# Trial notes: a nanobody against UPF0311 protein HOC_18494

The target was the bacterial UPF0311 protein HOC_18494: MQLVPLLTFRNELAAVQPIGDTPFGHRITYIIGEGRFEGERLRGRILPGGGDWMIKGANGLARLDVRKTFATDDDALIHVTYTGLYKFNDEVDARLAAGHDCEFGETLFLSQMQFETSHPEYAWLNETLAIGEGRETRTGVEYRVFAIDPLLQ

The binder was a nanobody, and its starting sequence was the first working design: QVQLVESGGGSVQAGGSLRLSCAASGYTVSTRNNGWFRQAPGKEREGVAALVPKSGNTYYADSVKGRFTVSLDNAKNTVYLQMNSLKPEDTALYYCAAGPPGFYDVYDPSNYDYWGQGTQVTVSA

Folding the sequences together gives this model.
């Protein structure tokens, strides 16, 4: 198998709902705002109203749990689901709090992604698994997303 | 609508402590970035401390690290600034502020939407 570029996306954070320390970990719900995605085969908007039901465990390690909707420029709707790992990092957090972006690879920020759509032009996404590499931006997140090509015969 | 009211200022000798309070109404303190700023006579307003819900972390200007602590009380919808080991150079009018949630320059006053009226802190030698 090999990784093949699929798309990049960037979205804003619309709200934060800090549930706090629970018996299951430190929970923060992020409400996803608007954004855009772009790749060779598809491009469009990220619709507001998605969420990340993040839970932070020990040593700054967090599990991400995200659902959102992509709307292509030609009006297809794609349900996007991903889970992942993020490592909170004091040096990265300090740069962000000083108004700087961070770059890809400055901390653990990886997700596994799936897609679902009924639109015929994008039905190939229903059979696509992808990996995303993320970075924090000042107002949200940016991802580079790679499809897993199984190299079937 | 949204209001922020500071209290707890006053005069103290160097080495002393004060706790400032910022009572908020019209929003829930845990859902926004909350910052503390100060302005000494003849100087520009500077960011001192902030609490960022996106990470759950607190941030401090170098001049106050280890001496100041920002915290929340959700039951009272109040933000606190605990100031220890105060120095004469900490003398200023102190403001609390609230801004949108996110990662941005927390020390830049232009990133905050709502402000209190300020409370005076005076530290004598």
């Amino acid at each position: 198998m090999q990784l093949v570029p699929l798309l990049t996306f960037r979205n804003e954070l619309a709200a934060v709902q800090p549930i706090g320390d629970t018996p299951f970990g430190h929970r923060i719900t992020y409400i996803i705002g608007e954004g855009r995605f772009e790749g060779e085969r598809l491009r469009g908007r990220i619709l507001p109203g998605g969420g990340d039901w993040m839970i932070k465990g020990a040593n700054g390690l967090a599990r991400l749990d995200v659902r959102k909707t992509f709307a292509t420029d030609d009006d297809a709707l794609i349900h996007v689901t991903y889970t992942g790992l993020y490592k909170f990092n004091d040096e990265v957090d300090a740069r962000l709090a000083a108004g700087h972006d961070c770059e890809f690879g400055e901390t653990l920020f990886l997700s596994q992604m799936q897609f679902e759509t009924s639109h015929p032009e994008y039905a190939w996404l229903n059979e696509t698994l992808a990996i995303g590499e993320g970075r924090e931006t000042r107002t949200g997140v940016e991802y580079r997303v790679f499809a897993i090509d199984p190299l079937l015969q | 609508q949204v209001q922020l009211v500071e209290s707890g200022g006053g005069s103290v000798q160097a080495g002393g402590s004060l706790r400032l309070s910022c009572a908020a109404s019209g929003y829930t303190v845990s859902t926004r970035n909350n910052g503390w700023f100060r302005q000494a006579p003849g100087k520009e307003r500077e960011g001192v401390a902030a609490l960022v819900p996106k990470s759950g972390n607190t941030y401090y200007a170098d001049s106050v690290k280890g001496r100041f602590t920002v915290s929340l009380d959700n039951a009272k919808n109040t933000v606190y600034l605990q100031m220890n080991s105060l120095k004469p150079e900490d003398t200023a009018l102190y403001y609390c502020a609230a801004g949108p949630p996110g990662f941005y320059d927390v020390y830049d006053p232009s990133n905050y939407d709502y402000w209190g009226q300020g409370t005076q802190v005076t530290v004598s030698a």

All structures and binding outcomes below are computational predictions; nothing was measured at the bench. Residue numbers run sequentially along each chain.

## CDR1 and CDR2, with the tip of CDR3

Trial 1 made the double swap S55R/F103E. In CDR2, the binder's Ser55 made a hydrogen bond through its backbone to target Lys56. In CDR3, the binder's Phe103 lay against target Leu96, Glu136 and Arg138, and shared a backbone-to-backbone hydrogen bond with Arg138. For S55R/F103E, the predicted change in affinity was a plain loss, and the working design stayed as it was. The model could not place either new side chain reliably, so no new contacts can be read. Glu103 probably hurt by replacing a nonpolar ring with a negative charge near target Glu136, but this pair cannot divide the blame.

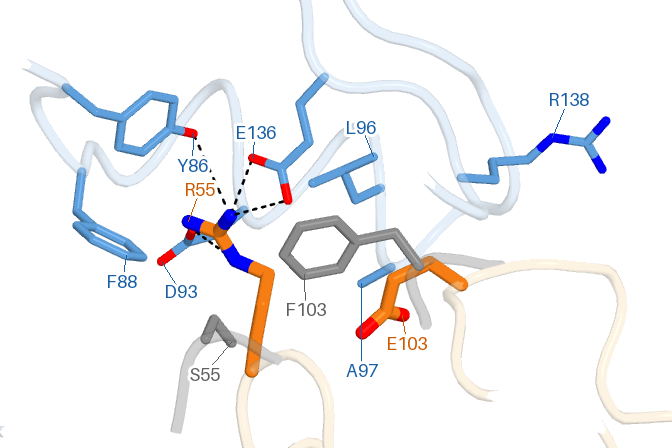
Trial 1, S55R/F103E, with the old side chains in gray, the new ones in orange and target residues including Phe88, Asp93, Leu96, Glu136 and Arg138 in blue. Only one of the repeated predictions is pictured each time, with dashes for its possible hydrogen bonds; the text goes by what most predictions agree on, which may be fewer bonds.

Trial 2 made T31M/P53T. The binder's Thr31, in CDR1, only grazed target Val16 and Pro18, while its Pro53, in CDR2, skimmed target Val16 and Ile28. As a result of T31M/P53T, affinity toward the target was predicted to be gained, by a plain margin. Both swaps were carried forward into the working design. Thr53 now rested firmly on target Val16, and Met31 lightly touched Val16, Gln17 and Pro18. Phe103 gave up its side-chain contact with target Arg138. Closer nonpolar cover over Val16 may explain the gain, though the two swaps were never tested apart.

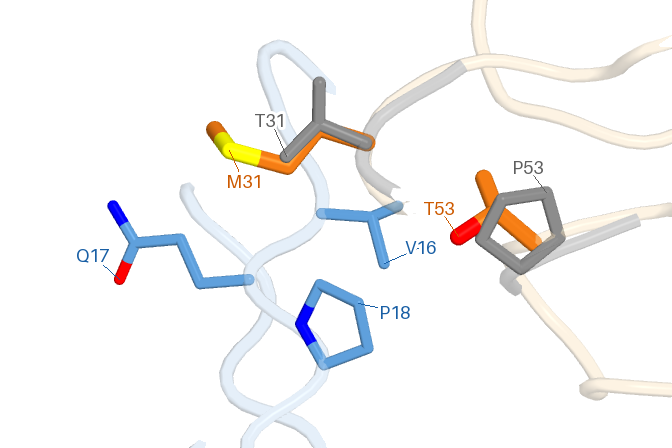
Trial 2, T31M/P53T, beside target Val16, Gln17 and Pro18.

## The CDR3 loop, Pro101 to Tyr104

Trial 3 made G102T. The binder's Gly102 had only light contact with target Leu13 and Arg138. As long as G102T was included, the binder was predicted to underperform the working design, a plain loss, and the swap was dropped. Thr102 did settle against target Ala15. Met31 and Thr53 both reached target Pro18, and Asn57 gained a hydrogen bond to target Lys56. In exchange, Thr53 left Val16, and Lys54 lost both its contact with target Tyr30 and its salt bridge with Glu136. The extra bulk at 102 may have disturbed Lys54's charge pairing, which would outweigh the new contacts.

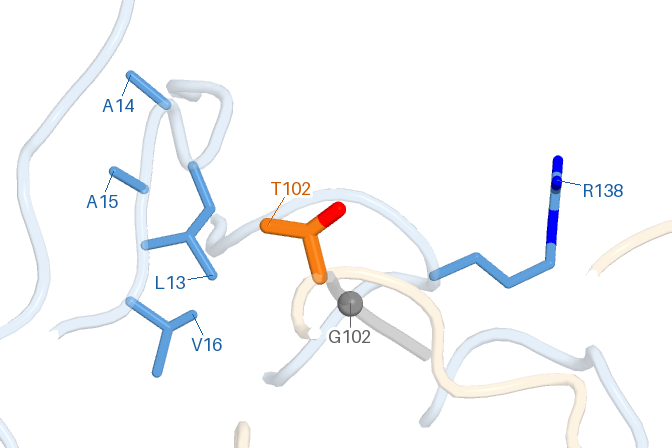
Trial 3, G102T, beside target Leu13, Ala14, Ala15, Val16 and Arg138.

Trial 4 made G102T/Y104F. Gly102 was as before, and the binder's Tyr104 brushed target Leu96, Ala97, Ala98, Gly99 and Arg138. The predicted consequence of G102T/Y104F was strongly weakened binding, so the working design was unchanged. Neither new residue could be placed with confidence. G102T had already cost affinity alone. The deeper fall with Phe104 suggests that the tyrosine's hydroxyl, the only group this swap removes, was useful, though no contact shows how.

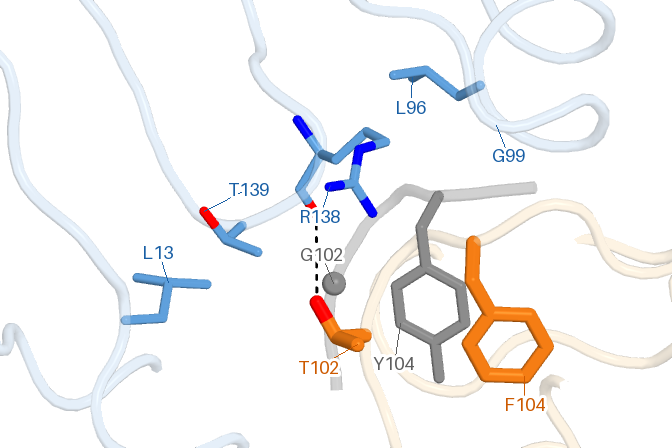
Trial 4, G102T/Y104F, beside target Leu13, Leu96, Gly99, Arg138 and Thr139.

Trial 5 made P101V. The binder's Pro101 sat against target Val16. The predicted affinity of the P101V variant, set against the working design, came out plainly behind, and proline was kept. Val101 still covered Val16. Lys54 gained a hydrogen bond to the backbone of target Thr137 and Phe103 regained Arg138, while Lys54 lost its contact with Tyr30. The contacts do not settle the matter; the loss of proline's stiffness in the loop is one possibility.

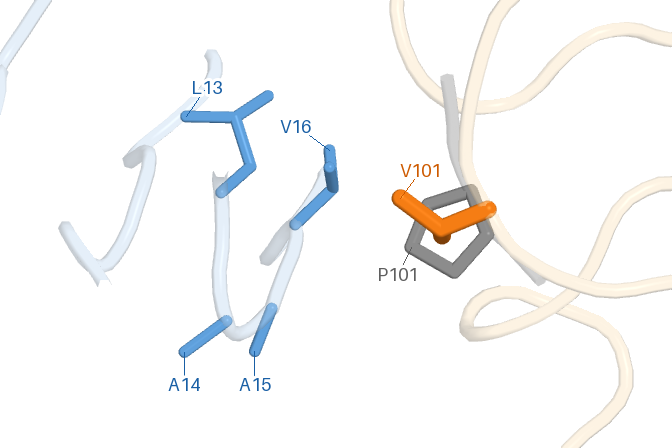
Trial 5, P101V, beside target Leu13, Ala14, Ala15 and Val16.

Trial 6 made F103P. In the working design, the binder's Phe103 lay on target Leu96 and Glu136 and kept its backbone-to-backbone hydrogen bond with Arg138. The complex between the target and the F103P variant was predicted to bind far less tightly than the working design, which therefore stood. Pro103 had no dependable placement. Proline is smaller and has no aromatic ring, so it probably could not replace phenylalanine's cover over Leu96.

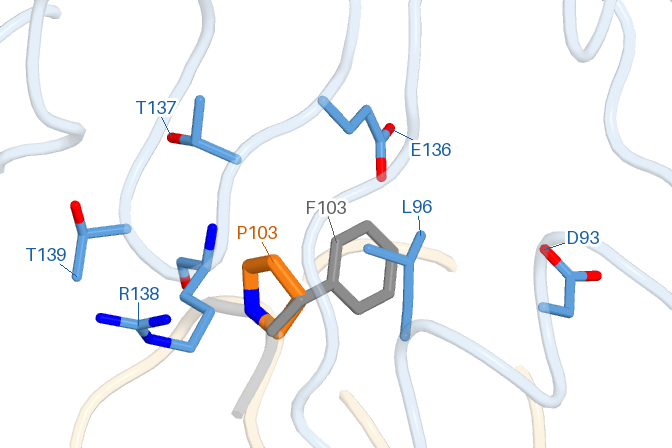
Trial 6, F103P, beside target Asp93, Leu96, Glu136, Thr137, Arg138 and Thr139.

Trial 7 made P101V/F103P. The old residues had the roles just described: Pro101 on target Val16, and Phe103 on Leu96 and Glu136 with its backbone bond to Arg138. For P101V/F103P, the predicted change in affinity was a large loss, and neither swap was kept. The modelled position of both residues was too uncertain to interpret. The result fits the two single swaps, each of which was unfavorable alone; losing the aromatic ring at 103 is again the likeliest cause.

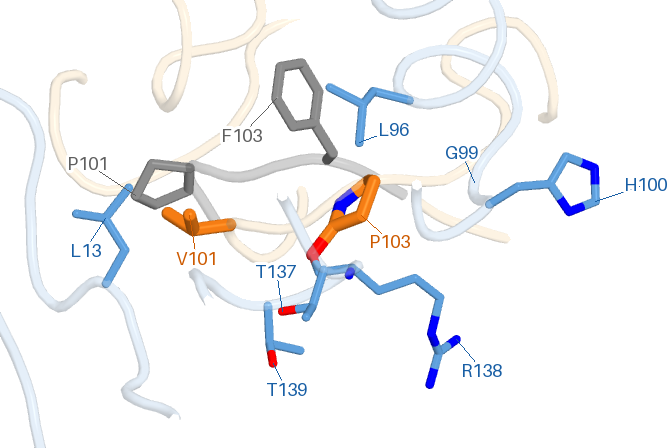
Trial 7, P101V/F103P, beside target Leu13, Leu96, Gly99, His100, Thr137, Arg138 and Thr139.

## CDR2 beside Phe88 and Asp93, and the far side of CDR3

Trial 8 made S55D/N57T. In the working design, the binder's Ser55 rested on target Phe88, and its Asn57 made a hydrogen bond to target Asp93. As a result of S55D/N57T, much affinity toward the target was predicted to be lost, and the working design remained in place. No trustworthy position emerged for Asp55 or Thr57. Asp55 would bring a negative charge into a region that already holds Asp93, so repulsion is a reasonable guess, but the share due to N57T is unknown.

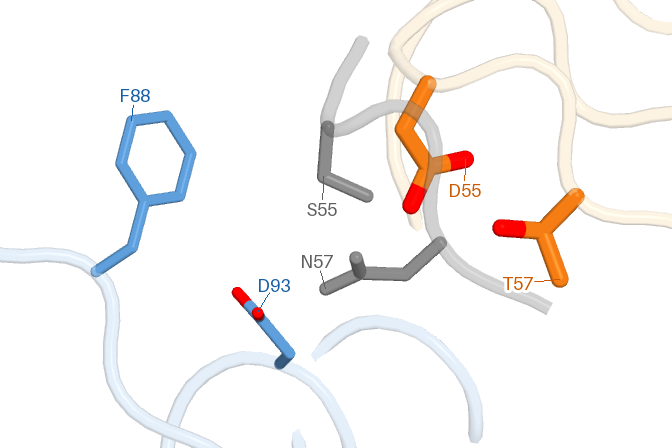
Trial 8, S55D/N57T, beside target Phe88 and Asp93.

Trial 9 made T53V/P101G. The binder's Thr53 and Pro101 both lay against target Val16. As long as T53V/P101G was included, the binder was predicted to fall plainly behind the working design, and both swaps were dropped. Val53 covered Val16 and also Pro18, but Gly101 had no lasting contact with the target. Met31 gained Pro18 and Asn57 gained a hydrogen bond to Lys56. Lys54 lost Tyr30 and its hydrogen bond to the backbone of Gly140, and Phe103 lost Glu136. Glycine has no side chain with which to cover Val16, which may account for part of the loss.

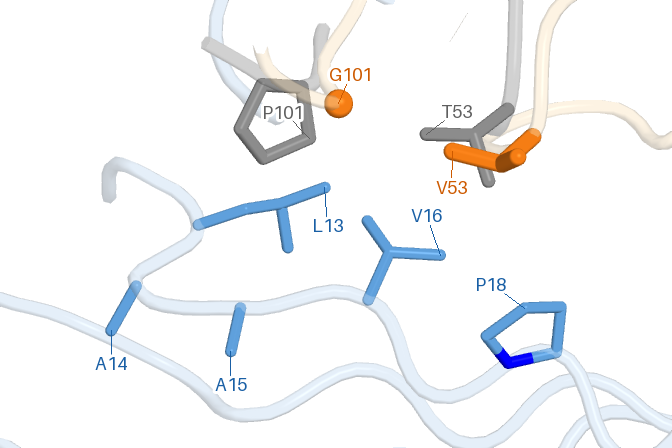
Trial 9, T53V/P101G, beside target Leu13, Ala14, Ala15, Val16 and Pro18.

Trial 10 made Y107S. The binder's Tyr107, in CDR3, had no lasting contact with the target. The predicted consequence of Y107S was severely weakened binding, and tyrosine was retained. Ser107 could not be placed reliably. Target contacts do not explain this result; Tyr107 may instead help hold the nanobody's own loop in shape.

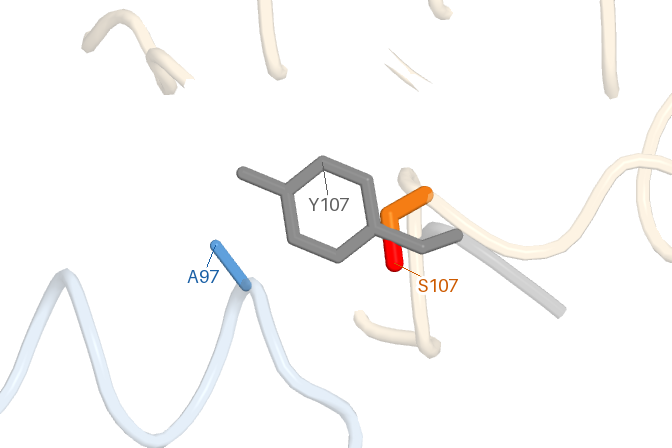
Trial 10, Y107S, beside target Ala97.

Trial 11 made V106M/N111Y. The binder's Val106 rested on target Ala97 and shared a backbone-to-backbone hydrogen bond with it, while its Asn111 had no lasting target contact. The predicted affinity of the V106M/N111Y variant, set against the working design, came out plainly behind, so neither swap was kept. Met106 merely grazed Ala97 and the backbone bond was gone; Tyr111 was as detached as Asn111 had been. Lys54 gained the backbone of Thr137 and Phe103 gained Arg138, but contacts from Lys54 to Tyr30, Tyr59 to Asp93 and Phe103 to Glu136 disappeared. The longer methionine may fit less neatly against small Ala97, although N111Y could have contributed.

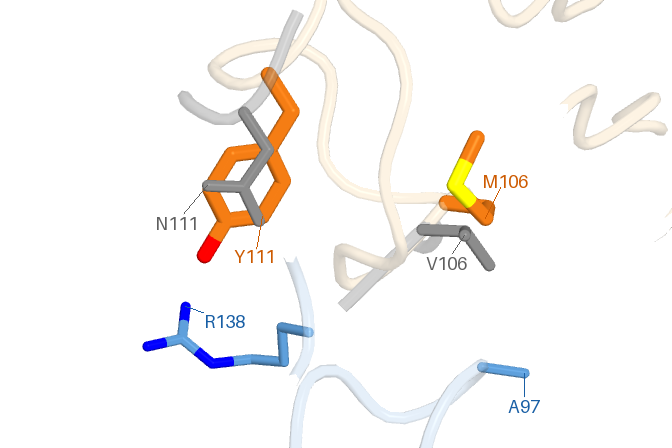
Trial 11, V106M/N111Y, beside target Ala97 and Arg138.

## CDR2 from Lys54 to Tyr59, with Phe103

Trial 12 made K54V/S55W. The binder's Lys54 lay on target Leu13 and Tyr30, made a backbone hydrogen bond to Tyr30, formed a salt bridge with Glu136 and hydrogen-bonded to the backbone of Gly140. Ser55 rested on target Phe88. The complex between the target and the K54V/S55W variant was predicted to bind far less tightly than the working design, which was left alone. Neither replacement had a clear modelled position. Valine has no charge to pair with Glu136, a likely part of the loss, but the effect of Trp55 cannot be separated.

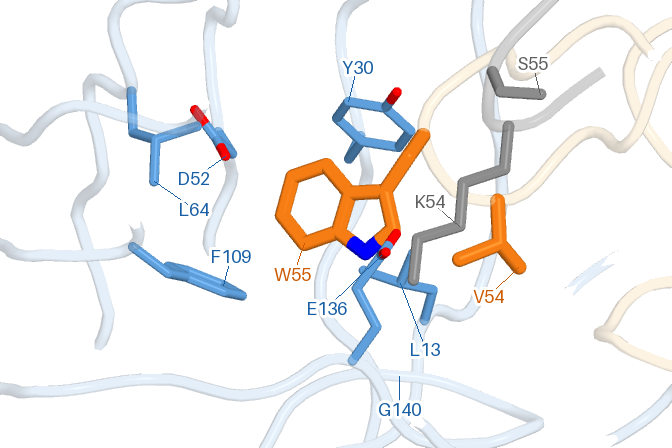
Trial 12, K54V/S55W, beside target Leu13, Tyr30, Glu136 and Gly140, among others.

Trial 13 made S55N. The binder's Ser55 touched target Phe88. For S55N, the predicted change in affinity was a large gain, and Asn55 joined the working design. It stayed on Phe88 and added a hydrogen bond to target Asp93. Asn57 lost its own bond to Asp93, while Pro101 reached Ala15 and Phe103 reached Asp93. Asparagine's polar, uncharged side chain probably suits Asp93 because it can hydrogen-bond without adding a like charge.

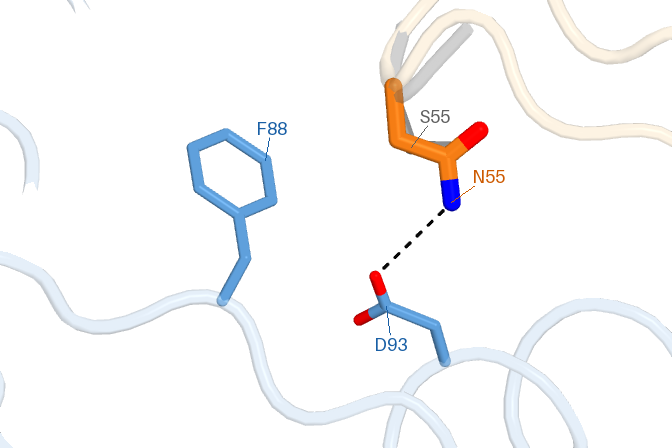
Trial 13, S55N, beside target Phe88 and Asp93.

Trial 14 made Y59S. The binder's Tyr59 lay across target Asp93, Ala94 and Ala97. As a result of Y59S, a large share of affinity toward the target was predicted to be lost, and tyrosine stayed. Ser59 had no reliable placement. Serine is much smaller and lacks the aromatic ring, so it probably left this patch uncovered.

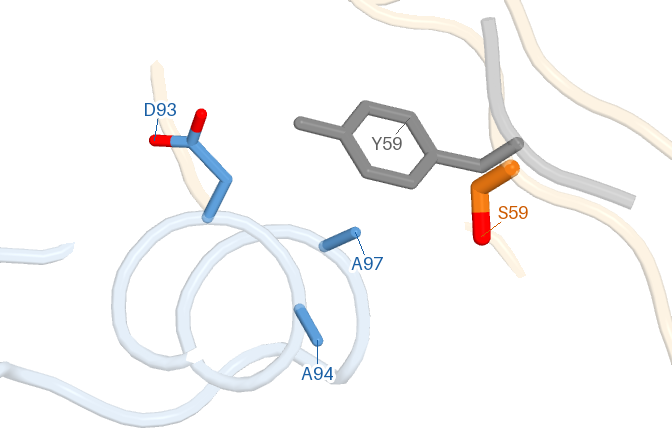
Trial 14, Y59S, beside target Asp93, Ala94 and Ala97.

Trial 15 made F103E, this time as a single swap. In the current working design, the binder's Phe103 rested on target Asp93 and Leu96. As long as F103E was included, the binder was predicted to underperform the working design by a wide margin, and phenylalanine was kept. The model gave Glu103 no settled position. A negative charge is a poor substitute for an aromatic ring beside Leu96, and would probably be repelled by Asp93.

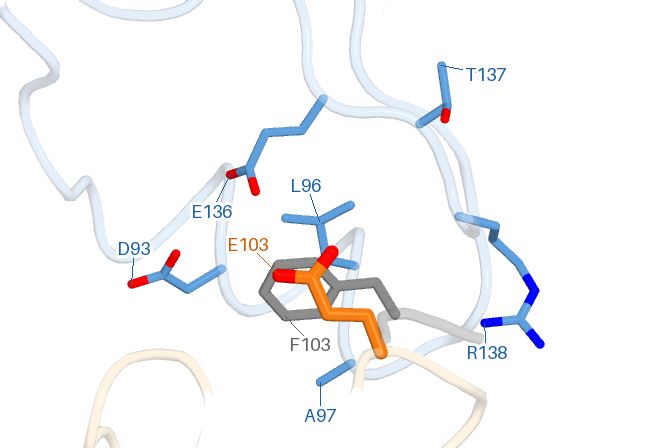
Trial 15, F103E, beside target Asp93, Leu96, Ala97, Glu136, Thr137 and Arg138.

Trial 16 made K54Y/Y59F. The binder's Lys54 lay on target Leu13 and Tyr30, with a backbone hydrogen bond to Tyr30 and a salt bridge to Glu136. Tyr59 covered Asp93, Ala94 and Ala97. The predicted consequence of K54Y/Y59F was greatly weakened binding, and neither swap was carried forward. Both new residues lacked a credible placement. Losing lysine's positive charge opposite Glu136 is a likely contributor; the part played by Tyr59's missing hydroxyl is unresolved.

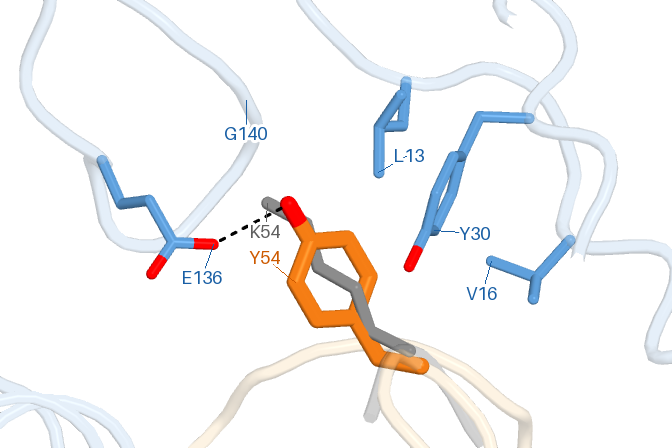
Trial 16, showing K54Y beside target Leu13, Val16, Tyr30, Glu136 and Gly140.

## The final design

The overall best was the starting nanobody with T31M, P53T and S55N, predicted to bind far more strongly than the start, through an interface modelled with moderate confidence: QVQLVESGGGSVQAGGSLRLSCAASGYTVSMRNNGWFRQAPGKEREGVAALVTKNGNTYYADSVKGRFTVSLDNAKNTVYLQMNSLKPEDTALYYCAAGPPGFYDVYDPSNYDYWGQGTQVTVSA

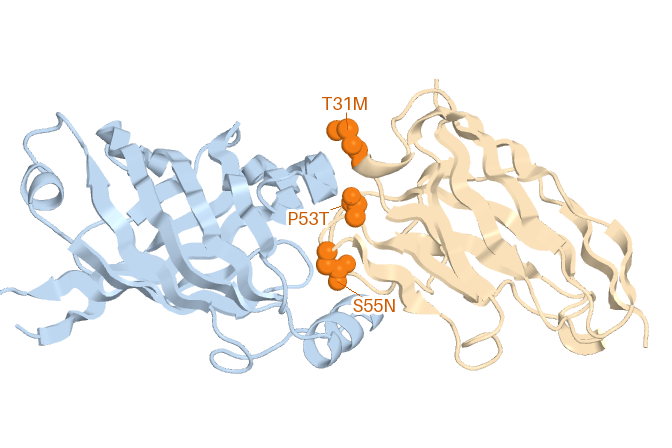
The whole final complex, with the target in pale blue, the binder in pale orange and the side chains that differ from the start as orange spheres.

## What this target wants from a binder

The predictions favor a long, positively charged side chain at binder position 54, where lysine pairs with target Glu136 and lies on Leu13 and Tyr30. Both swaps that removed it fell far behind, though each came with a partner. Position 55 favors a small, polar, uncharged residue beside target Phe88 and Asp93. Asparagine was clearly preferred to serine, while arginine, aspartate and tryptophan appeared only in losing pairs.

Aromatic residues are favored at 59, over target Asp93, Ala94 and Ala97, and at 103, over Leu96. Serine at 59 and proline or glutamate at 103 each failed badly alone. Proline is favored at 101, against Val16; valine lost ground there even though it kept that contact. Compact valine at 106 seems to suit Ala97, with the doubt that its only test was a paired one. Threonine at 53 and methionine at 31 are favored together, with their separate shares unknown.

The predictions advise against adding bulk at Gly102 or negative charge near Asp93 and Glu136. They also favor keeping Tyr107, a reminder that a residue without lasting target contact can still matter.